Student: The target is a DUF503 domain-containing protein from Actinomycetes.

Target sequence: MWIGTLSLDLLLGDVHSLKEKRSVVRPIVAELRRRFALSVAETGHHDLHRRAEIGMAVVAADRAHCVEVLCSCEHLVAQRPDVEVLAARARYFSADDADDEPHAPGEPHAPGASAAVSVPPAGPANEEVDGG

Starting minibinder sequence: SIVEEVYTFYITHKGQKLTFQFIIDTKGKRVEKALNIYLENPKEDVDYSEILKVAEETFKKNGLDPEKAPIKFYEIHQ

The two are predicted to dock like this:
Amino acid sequence: MWIGTLSLDLLLGDVHSLKEKRSVVRPIVAELRRRFALSVAETGHHDLHRRAEIGMAVVAADRAHCVEVLCSCEHLVAQRPDVEVLAARARYFSADDADDEPHAPGEPHAPGASAAVSVPPAGPANEEVDGG
Amino acid sequence: SIVEEVYTFYITHKGQKLTFQFIIDTKGKRVEKALNIYLENPKEDVDYSEILKVAEETFKKNGLDPEKAPIKFYEIHQ
């Protein structure tokens, strides 16, 4: 069983009151709840009118499904014209009791870039992490 | 336990939109770090060494010390 969490740090445009902030944030939270089977709430920056933190959690059978859902959530939020995503933090947990076992390194996940150019690193590493 | 952490920062530096993705893989008590840098519509005169500096400063400000373990991979996209 895998758990994924995502925290989004948002900058809100011309918001000058808590009432205005709620009118921006509440629809985002409601849309995430409607589109996805996950837990979502405002989790930080409660005392700031122009900032919001939205946290969410998903449970799935594998890590790849957690990643897919949370990437879709971030993309949905990032497309809104009334917010700017400043930072995103994703964490992936194995809920099994075998946390001490070695595993292969996870592959990096690309954001929704329109094109990619791979450049080999100079000197320290000789292989690319993500070919996708 | 945490198996993987992905920190993504969206930065505008000198008119260039940048995305810094810092990946920490911690399963099995090994810690491995990777850095992905994404440039949206890169300018002709992009200074990649300056962009790496901006990434390091961004991570340090957010408590992510890239010097604790070497970054194994860089990818530059766009």

Tutor: The structures and binding effects here, however plausible, are computed rather than measured.

Student: Should S49K be considered a predicted gain-of-binding variant?

Tutor: Yes, it is predicted to gain binding. Neither serine nor lysine at this helix position holds a target contact. The pose shifts, with binder K27 reaching target P102 and binder Y74 leaving target P121, so any benefit seems indirect. S49K becomes the current lead.

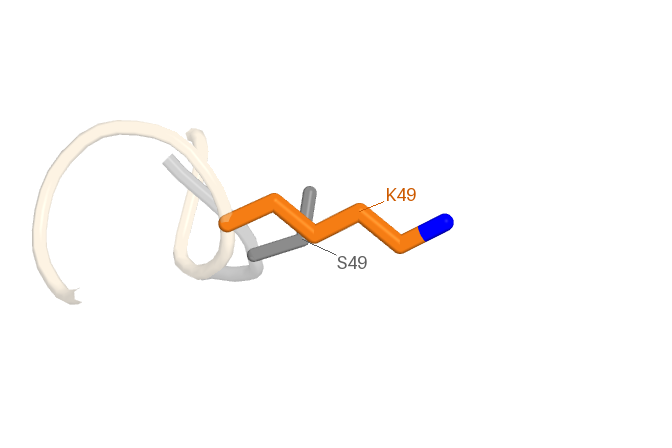
S49K, with no target residue near enough to draw; close-ups show old side chains in gray, new ones in orange and target residues in blue. The close-ups each come from a single predicted structure, whose polar contacts are dashed; a bond that most other predictions lack is treated as absent in the text.

Student: Is R30E expected to be good or bad for binding?

Tutor: Neither. This third-strand position has no stable target contact with either charge, which may explain the tolerance.

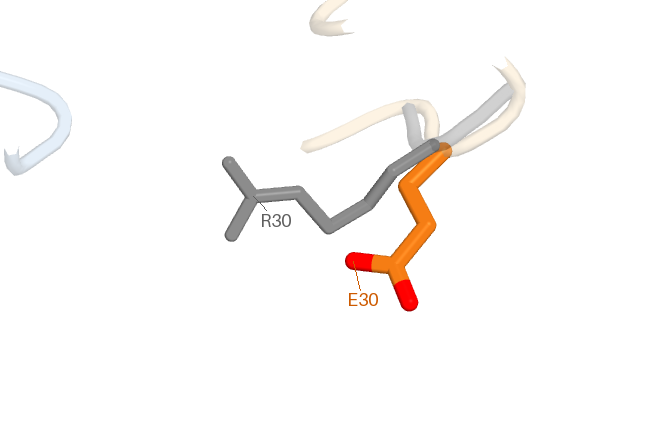
R30E, with no target residue close enough to show.

Student: What is the predicted binding consequence of Y10V?

Tutor: Decline, and a large one. On the binder's first strand, Y10 hydrogen-bonds to target E74, rests against V85 and L86, and pairs backbones with L86. The variant has no reliable pose. Valine lacks both ring and hydroxyl, so it probably cannot replace this anchor.

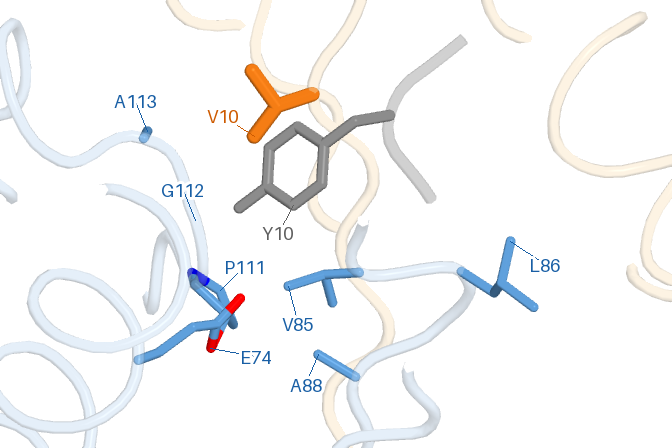
Y10V beside target E74, V85 and L86.

Student: Is K27R a predicted upgrade over the current lead?

Tutor: No, it's a sideways move. This second-strand residue trades target P102 for packing against W2 and H103, but brings its positive charge near target R63. Packing and repulsion may cancel.

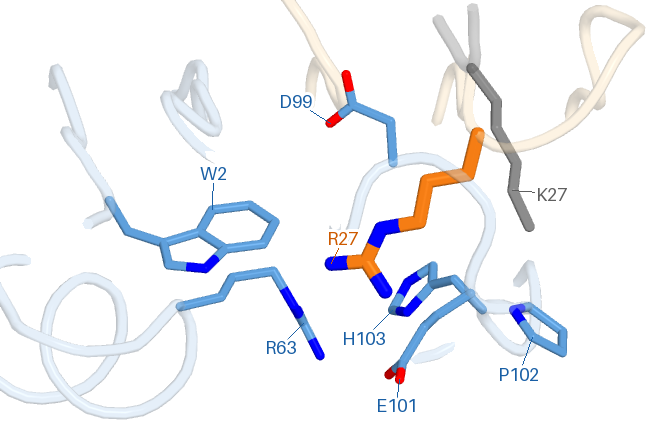
K27R with target W2, R63, P102 and H103.

Student: What does I2V do to the binder's predicted affinity?

Tutor: Nothing meaningful. Early in the first strand, isoleucine lies against target R91 and F93, while the smaller valine only grazes Y92 and F93. New backbone bonds from the binder's fourth strand to target V117 and V119 may compensate.

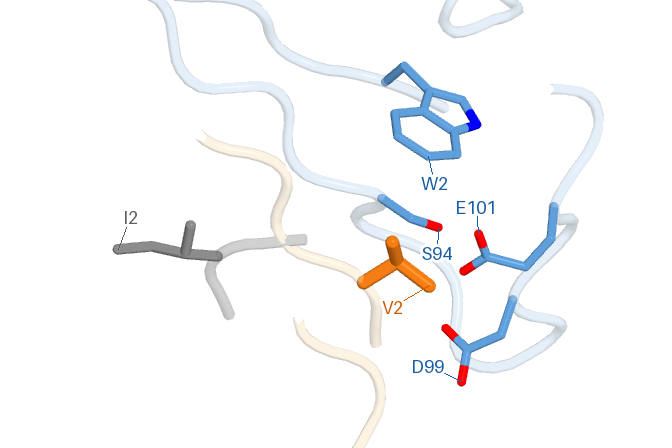
I2V near target W2, S94, D99 and E101.

Student: Does Y7D/R30F count as a predicted gain of binding?

Tutor: No, it is predicted to lose binding heavily, with no dependable pose. Binder Y7, in the first strand, lies along target R89 and hydrogen-bonds to it, while binder R30 has no lasting contact. Aspartate could attract arginine, but has no ring and suits strands poorly. That makes Y7D the likelier cause, though neither edit is isolated.

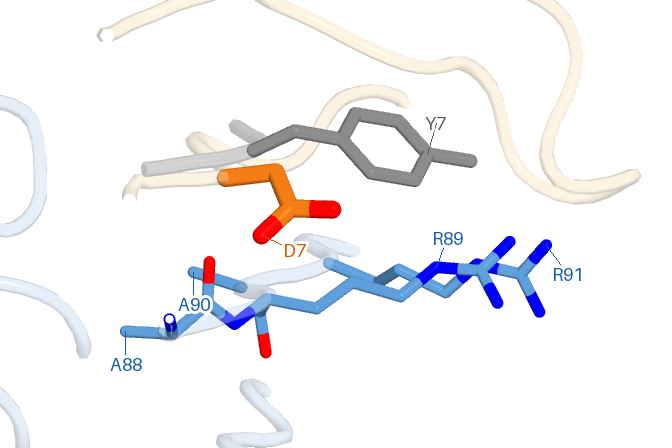
Y7D beside target A88, R89, A90 and R91.

Student: Good or bad for modelled binding: V3Y/V6H?

Tutor: Bad. Both sit in the first strand. Binder V3 touches target W2 and S94 and pairs backbones with Y92, whereas tyrosine touches only F93. Binder H6 keeps the backbone bond to target A90 and adds packing with A90 and Y92. The bulkier rings may disturb strand pairing, but their effects cannot be separated.

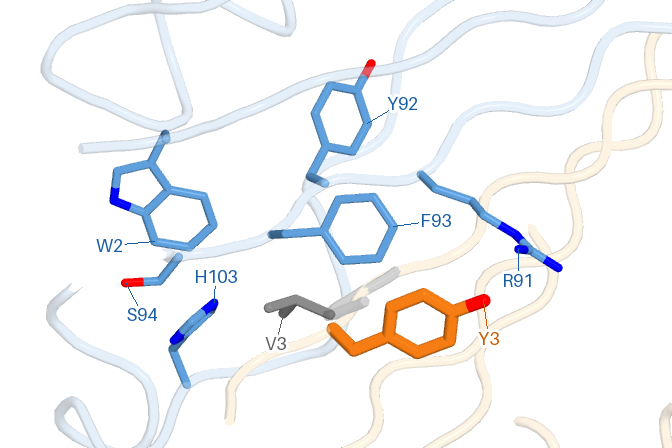
V3Y among target W2, Y92, F93 and S94.

Student: What verdict describes the computed binding effect of V6I/D25T?

Tutor: Improvement. Binder I6 retains the backbone bond to target A90 and now reaches Y92 and H109. In the second strand, binder D25 gives up its hydrogen bond and packing with target H103, and threonine just brushes P105. Isoleucine's extra nonpolar bulk plausibly helps, but the pose shifts and neither edit earns the credit alone. Both join S49K in the current lead.

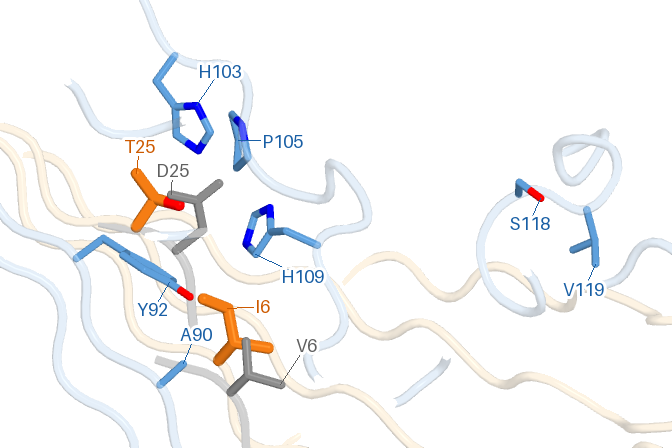
V6I/D25T with target A90, Y92, H103, P105 and H109.

Student: Would I23N be an upgrade in predicted binding?

Tutor: No, it's about level. Second-strand isoleucine touches target G106, and the polar asparagine makes no persistent contact. That loop contact appears dispensable.

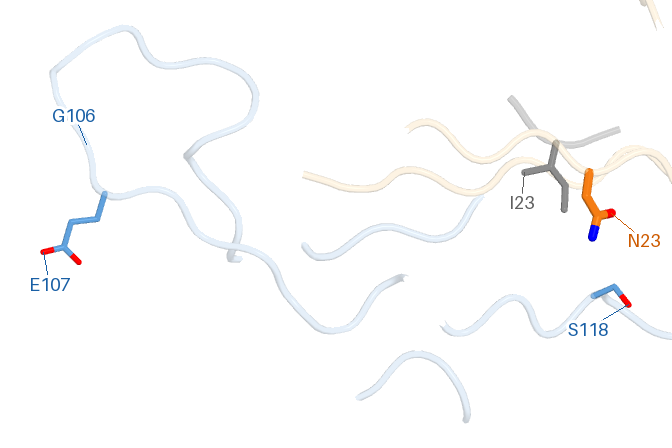
I23N near target G106, E107 and S118.

Student: How does E5Y/E32Q affect expected affinity?

Tutor: It lowers it. First-strand E5 forms salt bridges with target R89 and R91, while tyrosine keeps only the packing against R91. Binder position 32, in the third strand, also loses target P105. Removing an acid from between two arginines is a plausible cause, although the edits come together.

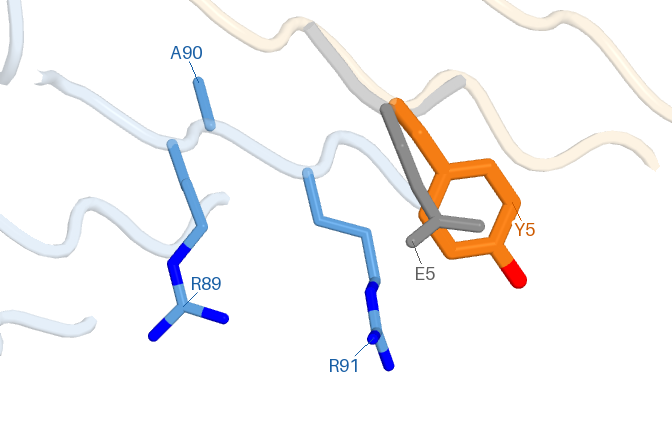
E5Y facing target R89, A90 and R91.

Student: Should E4T/K49L be considered a gain-of-binding variant in the predictions?

Tutor: No, predicted binding is neutral. First-strand T4 keeps the backbone bond to target Y92 but loses glutamate's salt bridge to R63 and its contacts with H109. On the binder's helix, leucine drops lysine's faint touch on target E127. The salt bridge seems nonessential, unless one edit masks the other.

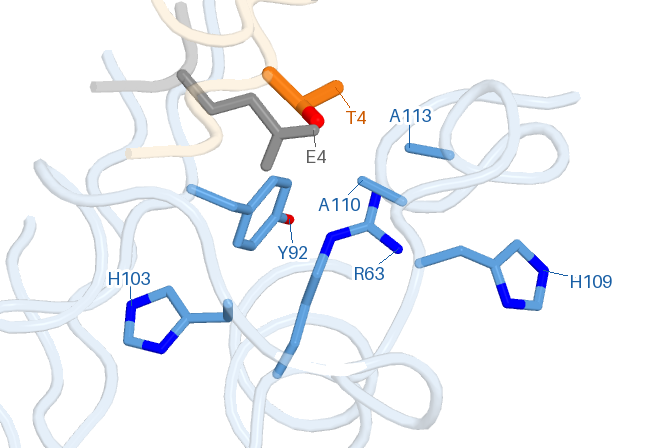
E4T with target R63, Y92 and H109.

Student: Is E75L predicted to be good or bad for binding?

Tutor: Neither good nor bad. Both side chains at this fourth-strand position merely skim target V119, so leucine probably finds little nonpolar surface to bury.

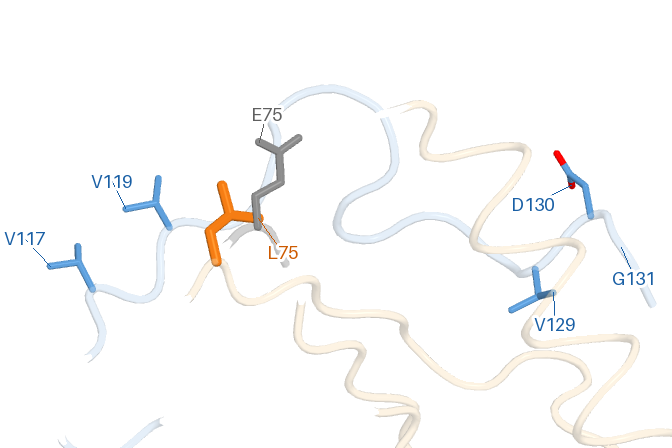
E75L near target V117 and V119.

Student: Describe the modelled binding consequence of Y7F.

Tutor: Improvement. Phenylalanine loses the hydrogen bond to target R89 but still lies against it, and binder V3 gains contact with target R91 as the pose shifts. With the poor showing of the aspartate-containing variant, this suggests that the ring matters more than the hydroxyl, though the contacts don't fully explain the gain. Y7F is carried into the current lead.

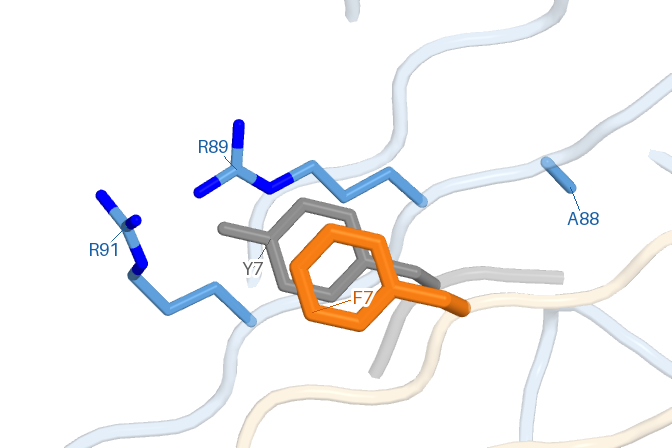
Y7F alongside target A88, R89 and R91.

Student: Is S1V an expected upgrade over the current lead?

Tutor: No, it's a predicted downgrade. At the binder's N-terminus, S1 makes a backbone hydrogen bond to target D100. Valine loses it and only grazes S94, D97 and D100. A nonpolar side chain may suit this acidic patch poorly, despite new contacts elsewhere.

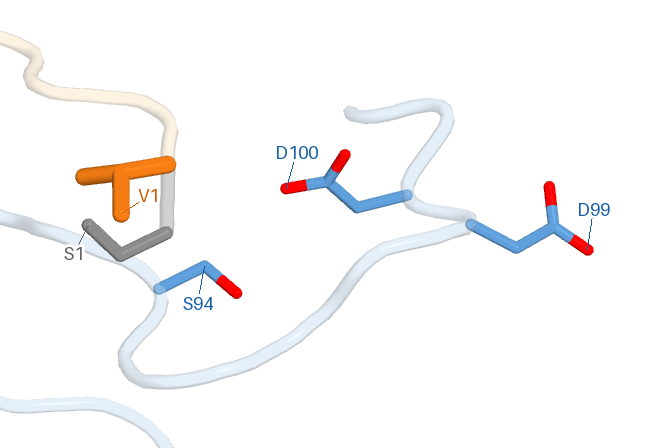
S1V near target S94, D99 and D100.

Student: What does T8D do to computed affinity?

Tutor: It lowers it sharply, leaving no trustworthy pose. Binder T8 pairs backbones with target A88 and sits against it. Threonine's branched side chain favors strands, whereas aspartate may weaken the pairing and put a negative charge near target E74.

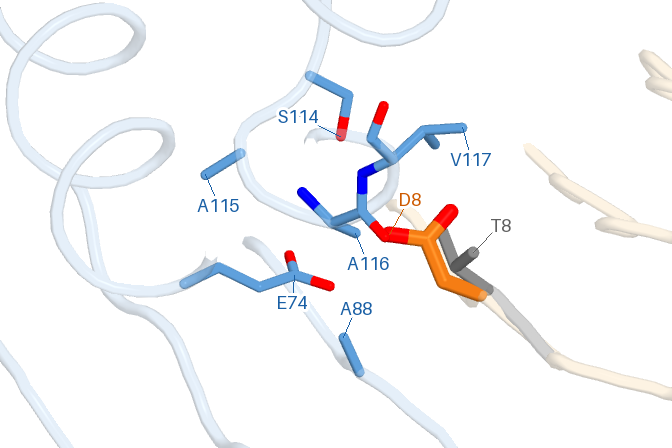
T8D with target E74, A88 and S114 to V117.

Student: Does V3L qualify as a predicted gain-of-binding variant?

Tutor: No, binding is expected to stay about the same. Leucine keeps valine's contact with target F93 and loses R91. This first-strand position seems to tolerate a modest increase in aliphatic size.

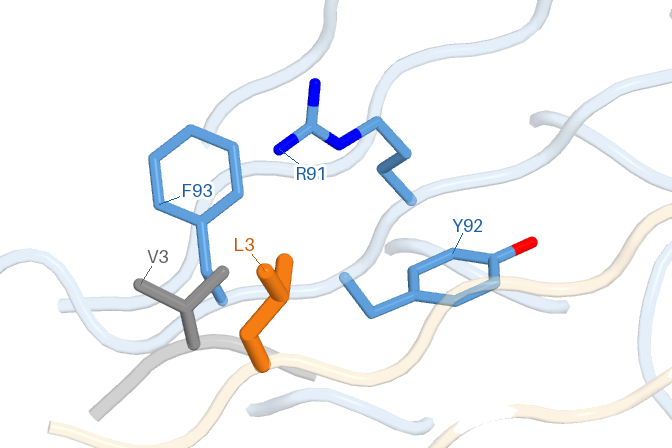
V3L beside target R91, Y92 and F93.

Student: Which design comes out best overall?

Tutor: The one carrying V6I/Y7F/D25T/S49K, which is predicted to bind far better than the start, with a confidently modelled interface.

Its sequence: SIVEEIFTFYITHKGQKLTFQFIITTKGKRVEKALNIYLENPKEDVDYKEILKVAEETFKKNGLDPEKAPIKFYEIHQ

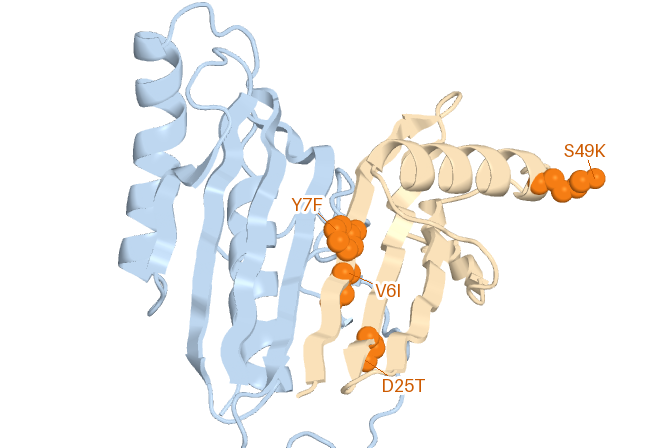
The whole final complex, with the target in pale blue, the binder in pale orange and side chains that differ from the start as orange spheres.

Student: What does this target want from a binder?

Tutor: The predictions favor a strand running along the target's edge, with binder positions 4, 6, 8 and 10 pairing backbones with target Y92, A90, A88 and L86. The clearest side-chain preferences are tyrosine at 10, reaching target E74, V85 and L86, and strand-friendly threonine at 8. Phenylalanine at 7 suits target R89, and serine is favored over valine at 1.

Paired edits give more tentative support for an acid at binder position 5 between target R89 and R91, isoleucine at 6 against target Y92, and threonine at 25. Valine or leucine serves at 3. Lysine at 49 helps for unclear reasons, while positions 2, 23, 27, 30 and 75 tolerate the edits tried.

Above all, the predictions argue against valine at 10 and aspartate at 8, and probably against aspartate at 7 or bulky rings at both 3 and 6.